# Reshaping a nanobody against SdhE

A leucine on a helix of SdhE, an FAD assembly factor from Gammaproteobacteria, lay at the heart of this binding site, with acidic residues close by. A nanobody covering it was edited step by step, and each candidate was compared with the template, the best design so far. All structures and binding effects described here were computed, not measured.

Target sequence: MDQREEWNRAKWASRRGLLELDLLLAPFVTEAFLELNAVLRQDYRELLFQDDQDLMEWIMGRSAITENRFLPVIEEIRRFHGIGA

Starting nanobody: EVQLVESGGGLVQPGGSLTLSCAASGFIYNIIIMAWYRQAPGKKRELVAGIIKTGYAKYMDSVKGRFTISRDNAKNSVYLQMNSLRAEDTAVYYCATIYLGYDSRTGQVRVVDLWGQGTLVTVSS

Predicted complex (target, then binder):
């Protein structure tokens, strides 16, 4: 999959029914996804298979993420929004 | 403690306009999302519009083109300009924020959800 197709699929999958989550993911995928290394881009795309409520709670730091491999990409989303210091 | 102070609700005729205002007071490290929700009688509360600090905004479909959300980061304030109002826009409008605040009990910075008390908008002839 070339990087343009990867990015287009990531943008599509970042649209969420929970509008608050859409507010967080859409600008991130548009502005930051391509700057991620290949491991982080793959982890982001896999993260998007999770339920909206779980994603929201993990990004906000209200629930502990159960799978450590997603921690670095969650931190990238948090940094983008100024949540993690 | 952080408080939200809402203003601007009232009675307006169809086709009219109102501006809702909401200011967050107190100590805040970062406001992540500011939003307006509404709840009509017998209906679920729904997101009307939300905005992040860069100005990226989302709207529910039925208000696109009629409502504009904006924020003033220096004042920690959000505004909802409502134009071309319709009877179905009648609801209690709630300011809501997700912000990064200091918890003095723990000495830690944490993410907080906060809701205003609501302001009634009535669109009627």
């Amino acid at each position: 999959m070339d990087q343009r197709e990867e990015w287009n699929r990531a943008k599509w999958a970042s649209r969420r029914g929970l509008l608050e989550l859409d507010l967080l993911l859409a600008p991130f995928v548009t502005e930051a996804f391509l700057e991620l290394n290949a491991v982080l881009r793959q982890d982001y795309r896999e993260l998007l298979f999770q339920d909206d409520q779980d994603l929201m709670e993990w990004i906000m730091g209200r629930s502990a993420i159960t799978e450590n491999r997603f921690l670095p990409v969650i931190e990238e989303i948090r940094r983008f929004h100024g949540i993690g210091a | 403690e952080v408080q939200l102070v809402e203003s601007g609700g009232g009675l307006v005729q169809p086709g009219g306009s109102l501006t809702l205002s909401c200011a967050a007071s107190g100590f805040i490290y970062n406001i992540i999302i500011m939003a307006w929700y509404r709840q009509a009688p017998g209906k679920k509360r729904e997101l009307v519009a939300g905005i992040i600090k860069t100005g990226y905004a989302k709207y529910m479909d039925s208000v696109k083109g009629r409502f504009t959300i904006s924020r003033d980061n220096a004042k920690n304030s959000v505004y909802l300009q409502m134009n071309s109002l319709r009877a179905e826009d009648t609801a209690v409008y709630y300011c809501a924020t997700i912000y990064l605040g200091y918890d003095s009990r723990t000495g830690q910075v944490r993410v907080v959800d906060l809701w205003g008390q609501g302001t009634l908008v009535t669109v009627s002839s």

Numbering runs sequentially along each chain, not by an antibody scheme. That leucine, target L23, and its neighbors met the binder's CDR1 and CDR2 loops and framework residues Y37 and L47. A second patch, around target M60, R62 and I83, met CDR1 and CDR3.

## K53→S/Y56→N/V111→M

In the binder's CDR2, K53 grazed target H81 and G82, and Y56 lay against target L23, A26 and P27. In CDR3, V111 rested on target M60. Carrying K53→S/Y56→N/V111→M, the binder was predicted to bind far less well than the starting design, which remained the template.

No reliable complex emerged. Losing the aromatic ring may have hurt, but the three swaps could not be judged separately.

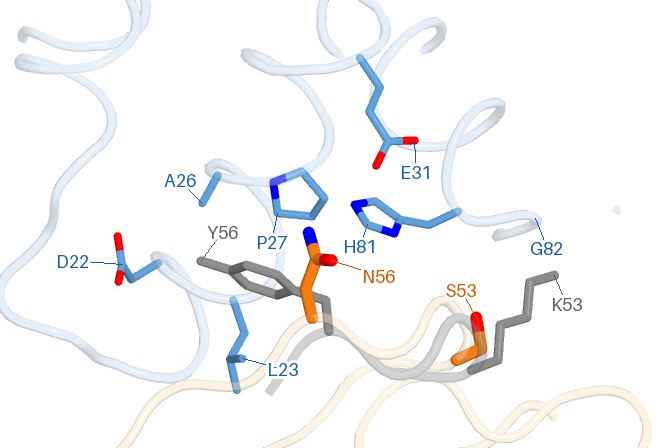
Y56→N and K53→S near target D22, L23, A26, P27, E31, H81 and G82, with old side chains gray, new ones orange and target residues blue. Here and below, any dashes link polar atoms that lie close in one sampled model; the text counts only contacts that most of the models share.

## N30→D/I33→V

In CDR1, binder N30 hydrogen-bonded to the backbone of target H81 and G82, while I33 pressed against target L23 and L24. The N30→D/I33→V variant showed poorer predicted binding and was dropped.

D30 held no lasting contact, and V33 only brushed the leucines. Aspartate lacks asparagine's hydrogen-bond donor and valine is a carbon short of isoleucine, so either swap could have contributed.

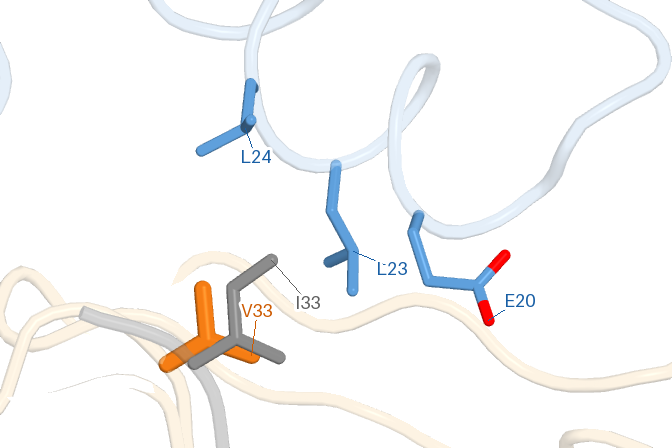
I33→V beside target E20, L23 and L24.

## I51→F

CDR2 residue I51 made only glancing contact with target L23. In this binder, I51→F boosted predicted binding, and the candidate became the template.

F51 also just grazed the leucine. However, binder I52 now packed against target L23, while binder N30 lost its hydrogen bond to target H81. The ring may have helped indirectly by adjusting how the loop sat.

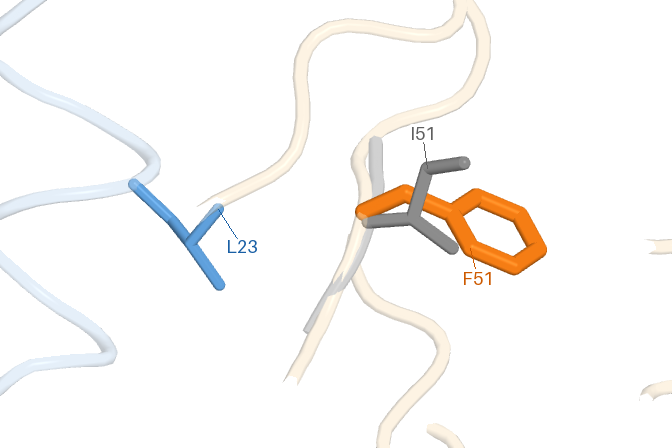
I51→F beside target L23.

## V111→Y

Binder V111, which sat against target M60, was swapped for tyrosine. V111→Y versus the template: far weaker in the prediction, and not kept.

The candidate could not be placed on the target with confidence. Since this swap came alone, a reasonable inference is that a large ring did not fit where the compact valine had.

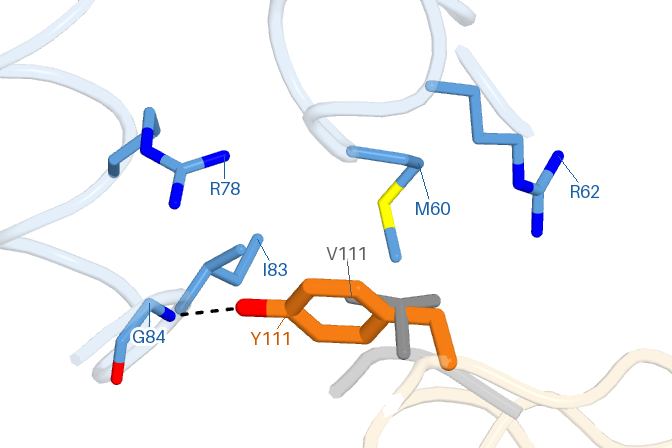
V111→Y among target M60, R62, R78, I83 and G84.

## F51→W/A57→V

Binder F51 and A57, both in CDR2, each skimmed target L23. Following F51→W/A57→V, predicted affinity decreased sharply relative to the template, which stayed in place.

There was no dependable binding geometry to inspect. Both swaps added bulk, which may have distorted the loop.

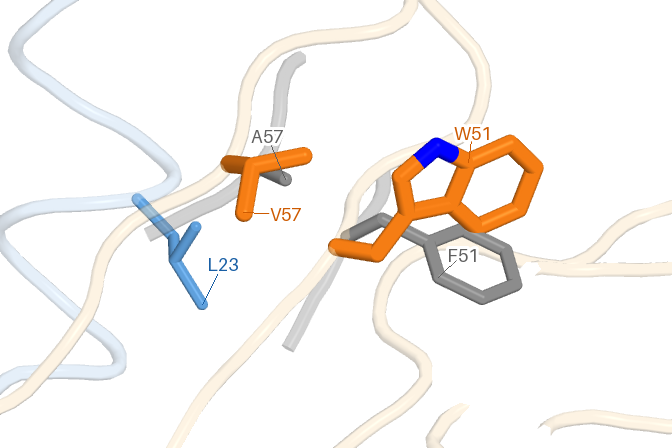
F51→W/A57→V near target L23.

## A57→Y/K58→N/I98→E

Binder K58, in CDR2, formed a salt bridge with target D22 and leaned on target L23, which binder A57 grazed. In CDR3, I98 lightly touched target M56, M60 and R62. Carrying A57→Y/K58→N/I98→E, the binder was severely impaired in modelled binding and was set aside.

Its position on the target was uncertain. Removing the salt bridge's positive charge, placing a carboxylate near methionines and crowding position 57 were all plausible causes.

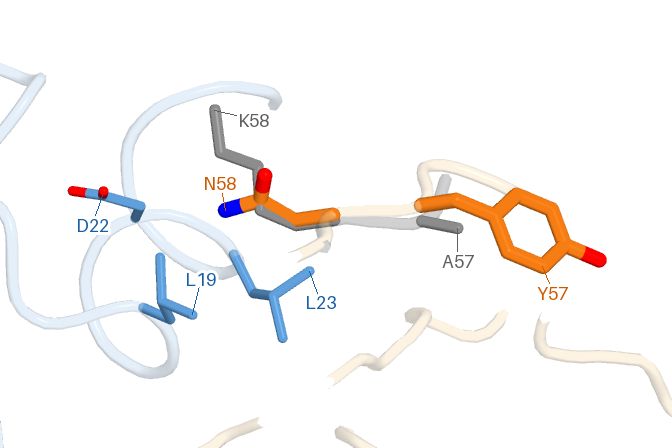
K58→N and A57→Y near target L19, D22 and L23.

## I52→T/I98→L

Binder I52 spanned target L23 and P27, whereas binder I98 lay at the fringe of target M56, M60 and R62. The I52→T/I98→L variant showed much poorer computed binding and was discarded.

L98 kept the same faint contacts, but T52 held only target L23 and no longer reached P27. This pointed to the smaller, more polar threonine, although no candidate tested it alone.

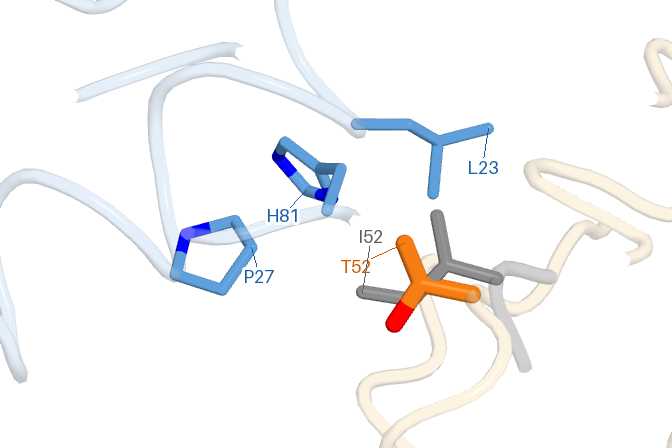
I52→T with target L23, P27 and H81.

## I32→V/Y56→R/D113→F

Binder I32, in CDR1, nestled against target M60 and I83, and binder Y56 covered target L23, A26 and P27. In CDR3, D113 formed a salt bridge with target R62. In this binder, I32→V/Y56→R/D113→F greatly reduced predicted binding, so the template stood.

No trustworthy complex was obtained. The swaps trimmed a hydrophobic side chain, put a charge over a nonpolar patch and removed an ion pair, and any of these might have mattered.

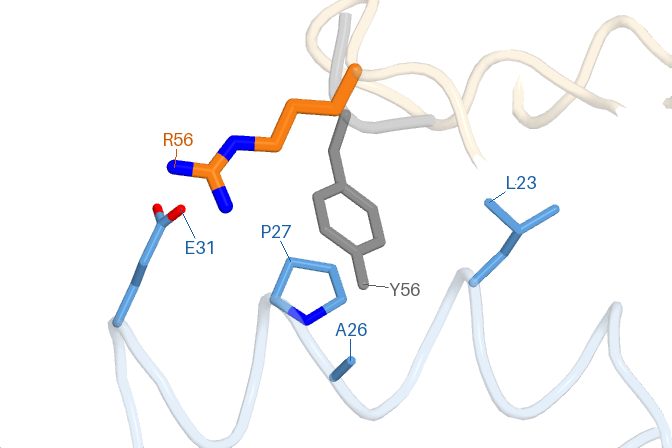
Y56→R laid onto the earlier design's pose, near target L23, A26, P27 and E31.

## V111→L

Binder V111, in contact with target M60, was enlarged by one carbon. V111→L versus the template: weaker by prediction, and not carried forward.

L111 still met target M60 and also reached I83, but binder I33 lost a contact it had in the template with target E20. The longer side chain may have nudged the binder out of position, gaining a local contact at the cost of overall fit.

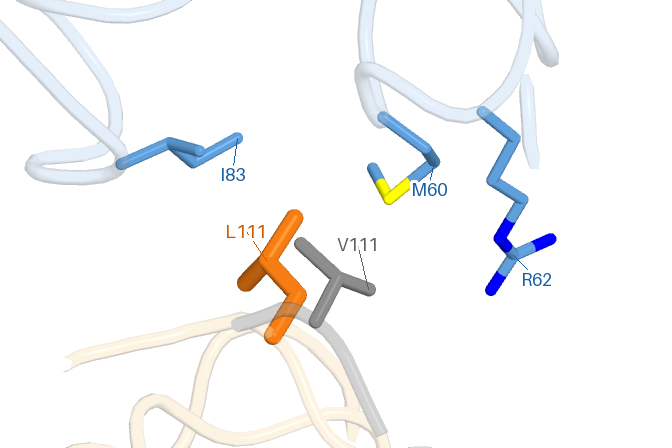
V111→L with target M60, R62 and I83.

## F51→I/Y56→H/A57→P

Binder F51 and A57 only brushed target L23, while Y56 lay across target L23, A26 and P27. Following F51→I/Y56→H/A57→P, computed affinity decreased, and the template was retained.

I51 and P57 still grazed target L23, but H56 made only faint contact with L23 and P27. Binder N30 gained a hydrogen bond to the backbone of target G82, and binder I33 slipped off target E20. Histidine's smaller, polar ring probably covered the patch poorly, and undoing I51→F may have added to the loss.

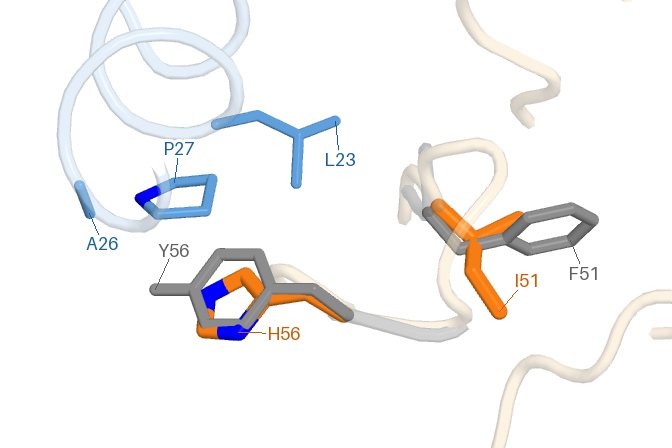
Y56→H and F51→I near target L23, A26 and P27.

## F51→W/V111→Q

Binder F51 sat just within reach of target L23, and binder V111 rested on target M60. Carrying F51→W/V111→Q, the binder was expected to bind far more weakly than the template and was dropped.

The bound arrangement was unresolved. Glutamine is longer and more polar than valine, and may have suited the methionine poorly. Tryptophan again came with another swap, so its own effect remained unknown.

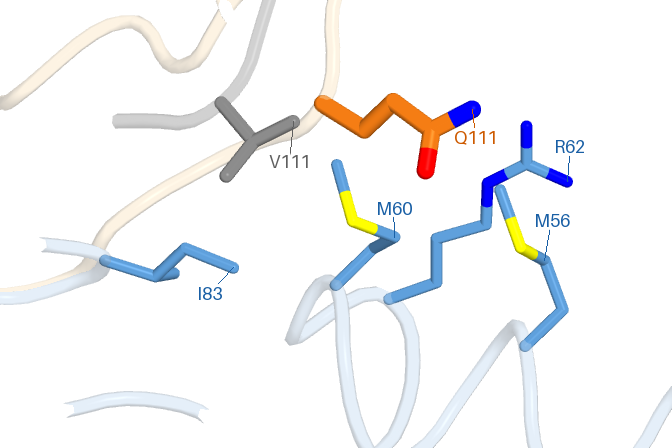
V111→Q among target M56, M60, R62 and I83.

## I33→V/I52→L

In the template, binder I33 contacted target E20 and L24, and binder I52 contacted target L23 and P27. The I33→V/I52→L variant showed far poorer predicted binding and was not kept.

Although both swaps were conservative, no convincing complex resulted. This helix may demand a particular length and branching as well as hydrophobicity.

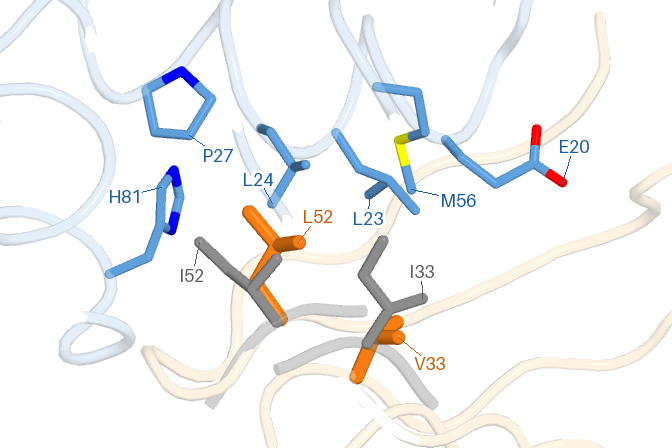
I33→V/I52→L laid onto the earlier design's pose, near target E20, L23, L24, P27, M56 and H81.

## Y56→R

The ring of binder Y56, lying over target L23, A26 and P27, was swapped for arginine, this time alone. In this binder, Y56→R reduced modelled binding drastically, leaving the template unchanged.

The candidate had no well-defined placement. A flexible, charged side chain was probably a poor substitute for a flat ring on this nonpolar surface.

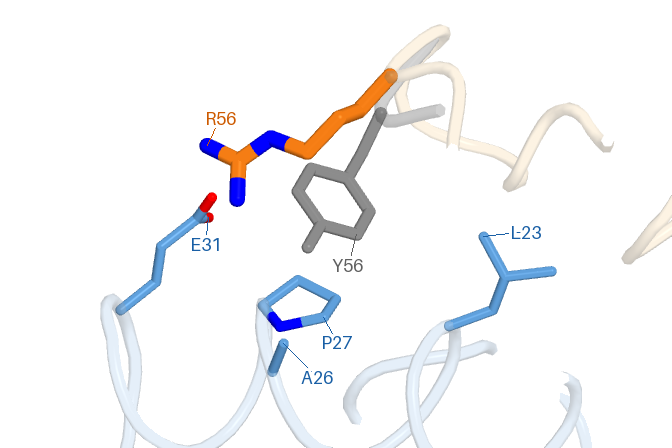
Y56→R overlaid on the earlier design's pose, with target L23, A26, P27 and E31.

## N30→H/Y56→F/V109→F

Neither binder N30 nor CDR3 residue V109 had a steady target contact in the template, while Y56 covered target L23, A26 and P27. N30→H/Y56→F/V109→F versus the template: stronger in predicted binding. This candidate became the template.

F56 kept the tyrosine's contacts, suggesting that the hydroxyl was dispensable. H30 settled against target G82, and F109 found no stable partner. The added packing or the less polar ring could have helped, but no single swap could be credited.

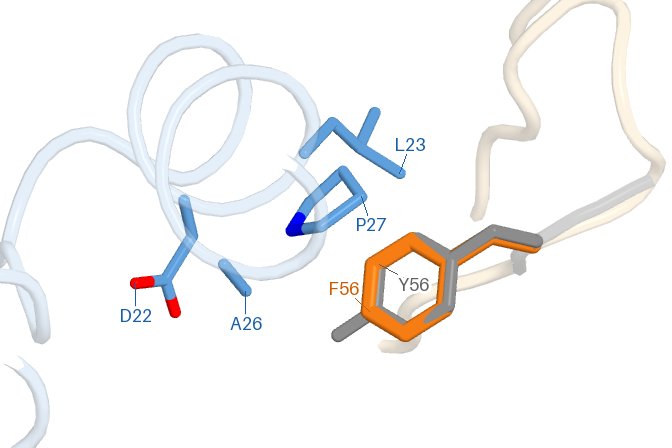
Y56→F with target D22, L23, A26 and P27.

## K58→W/V111→Q

Binder K58 paired with target D22 and lay along L23, and binder V111 met target M60. Following K58→W/V111→Q, predicted affinity fell steeply, and neither swap was adopted.

The new contacts could not be reliably assigned. Tryptophan cannot form the salt bridge, and glutamine brought a polar amide to a hydrophobic contact, so both patches may have suffered.

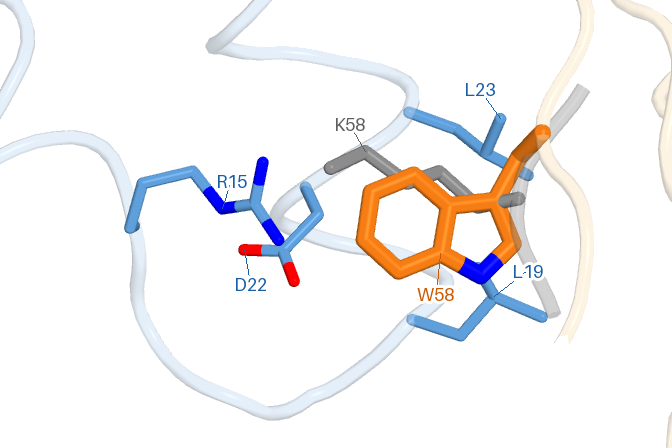
K58→W near target R15, L19, D22 and L23.

## K58→R/R110→E

Binder K58 bridged to target D22 and touched L23, whereas R110, in CDR3, had no persistent target contact. Carrying K58→R/R110→E, the binder was improved in predicted binding over the template, and both swaps were kept.

R58 preserved the salt bridge and the packing, and E110 made no steady contact. Arginine's broad charged group may suit the aspartate, but the contacts did not explain the gain or show which swap produced it.

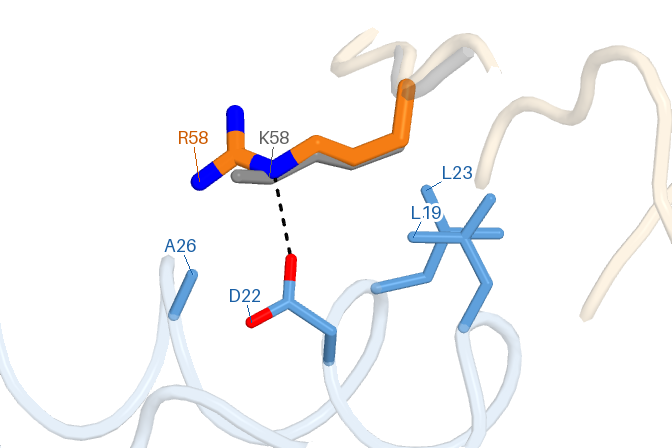
K58→R with target L19, D22, L23 and A26.

## The resulting design: N30→H/I51→F/Y56→F/K58→R/V109→F/R110→E

That candidate was the best overall. It had a confidently modelled interface and was predicted to bind far better than the starting nanobody.

Final sequence: EVQLVESGGGLVQPGGSLTLSCAASGFIYHIIIMAWYRQAPGKKRELVAGFIKTGFARYMDSVKGRFTISRDNAKNSVYLQMNSLRAEDTAVYYCATIYLGYDSRTGQFEVVDLWGQGTLVTVSS

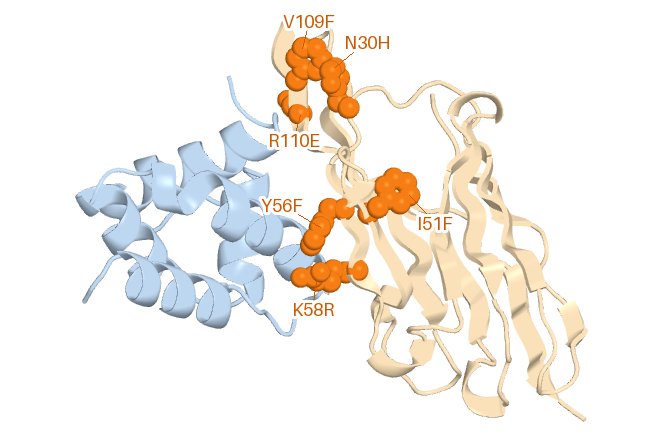
The whole final complex, with the target pale blue, the binder pale orange and side chains that differ from the start as orange spheres.

## What SdhE wants from a binder

Around target L23, the predictions favored closely fitted hydrophobic cover: isoleucines at binder positions 33 and 52, and phenylalanine or tyrosine at 56, spanning target L23, A26 and P27. They also favored a long, positive side chain at binder 58 to pair with target D22. Phenylalanine at binder 51, the only swap to help when tested alone, did so with little direct contact. Framework Y37 hydrogen-bonded to target E20, and framework L47 lay against target L19 and E20, though neither was varied.

At the second patch, the favored design kept binder I32 against target M60 and I83, and binder D113 paired with target R62. A compact valine at binder 111 rested on target M60 and made a backbone hydrogen bond to R62.

The clearest things to avoid, according to the predictions, were arginine at binder 56 and the larger leucine or tyrosine at 111. Combined swaps also cautioned, less conclusively, against tryptophan at 51, replacing A57, reshaping the interface isoleucines, glutamine at 111 and giving up either salt bridge.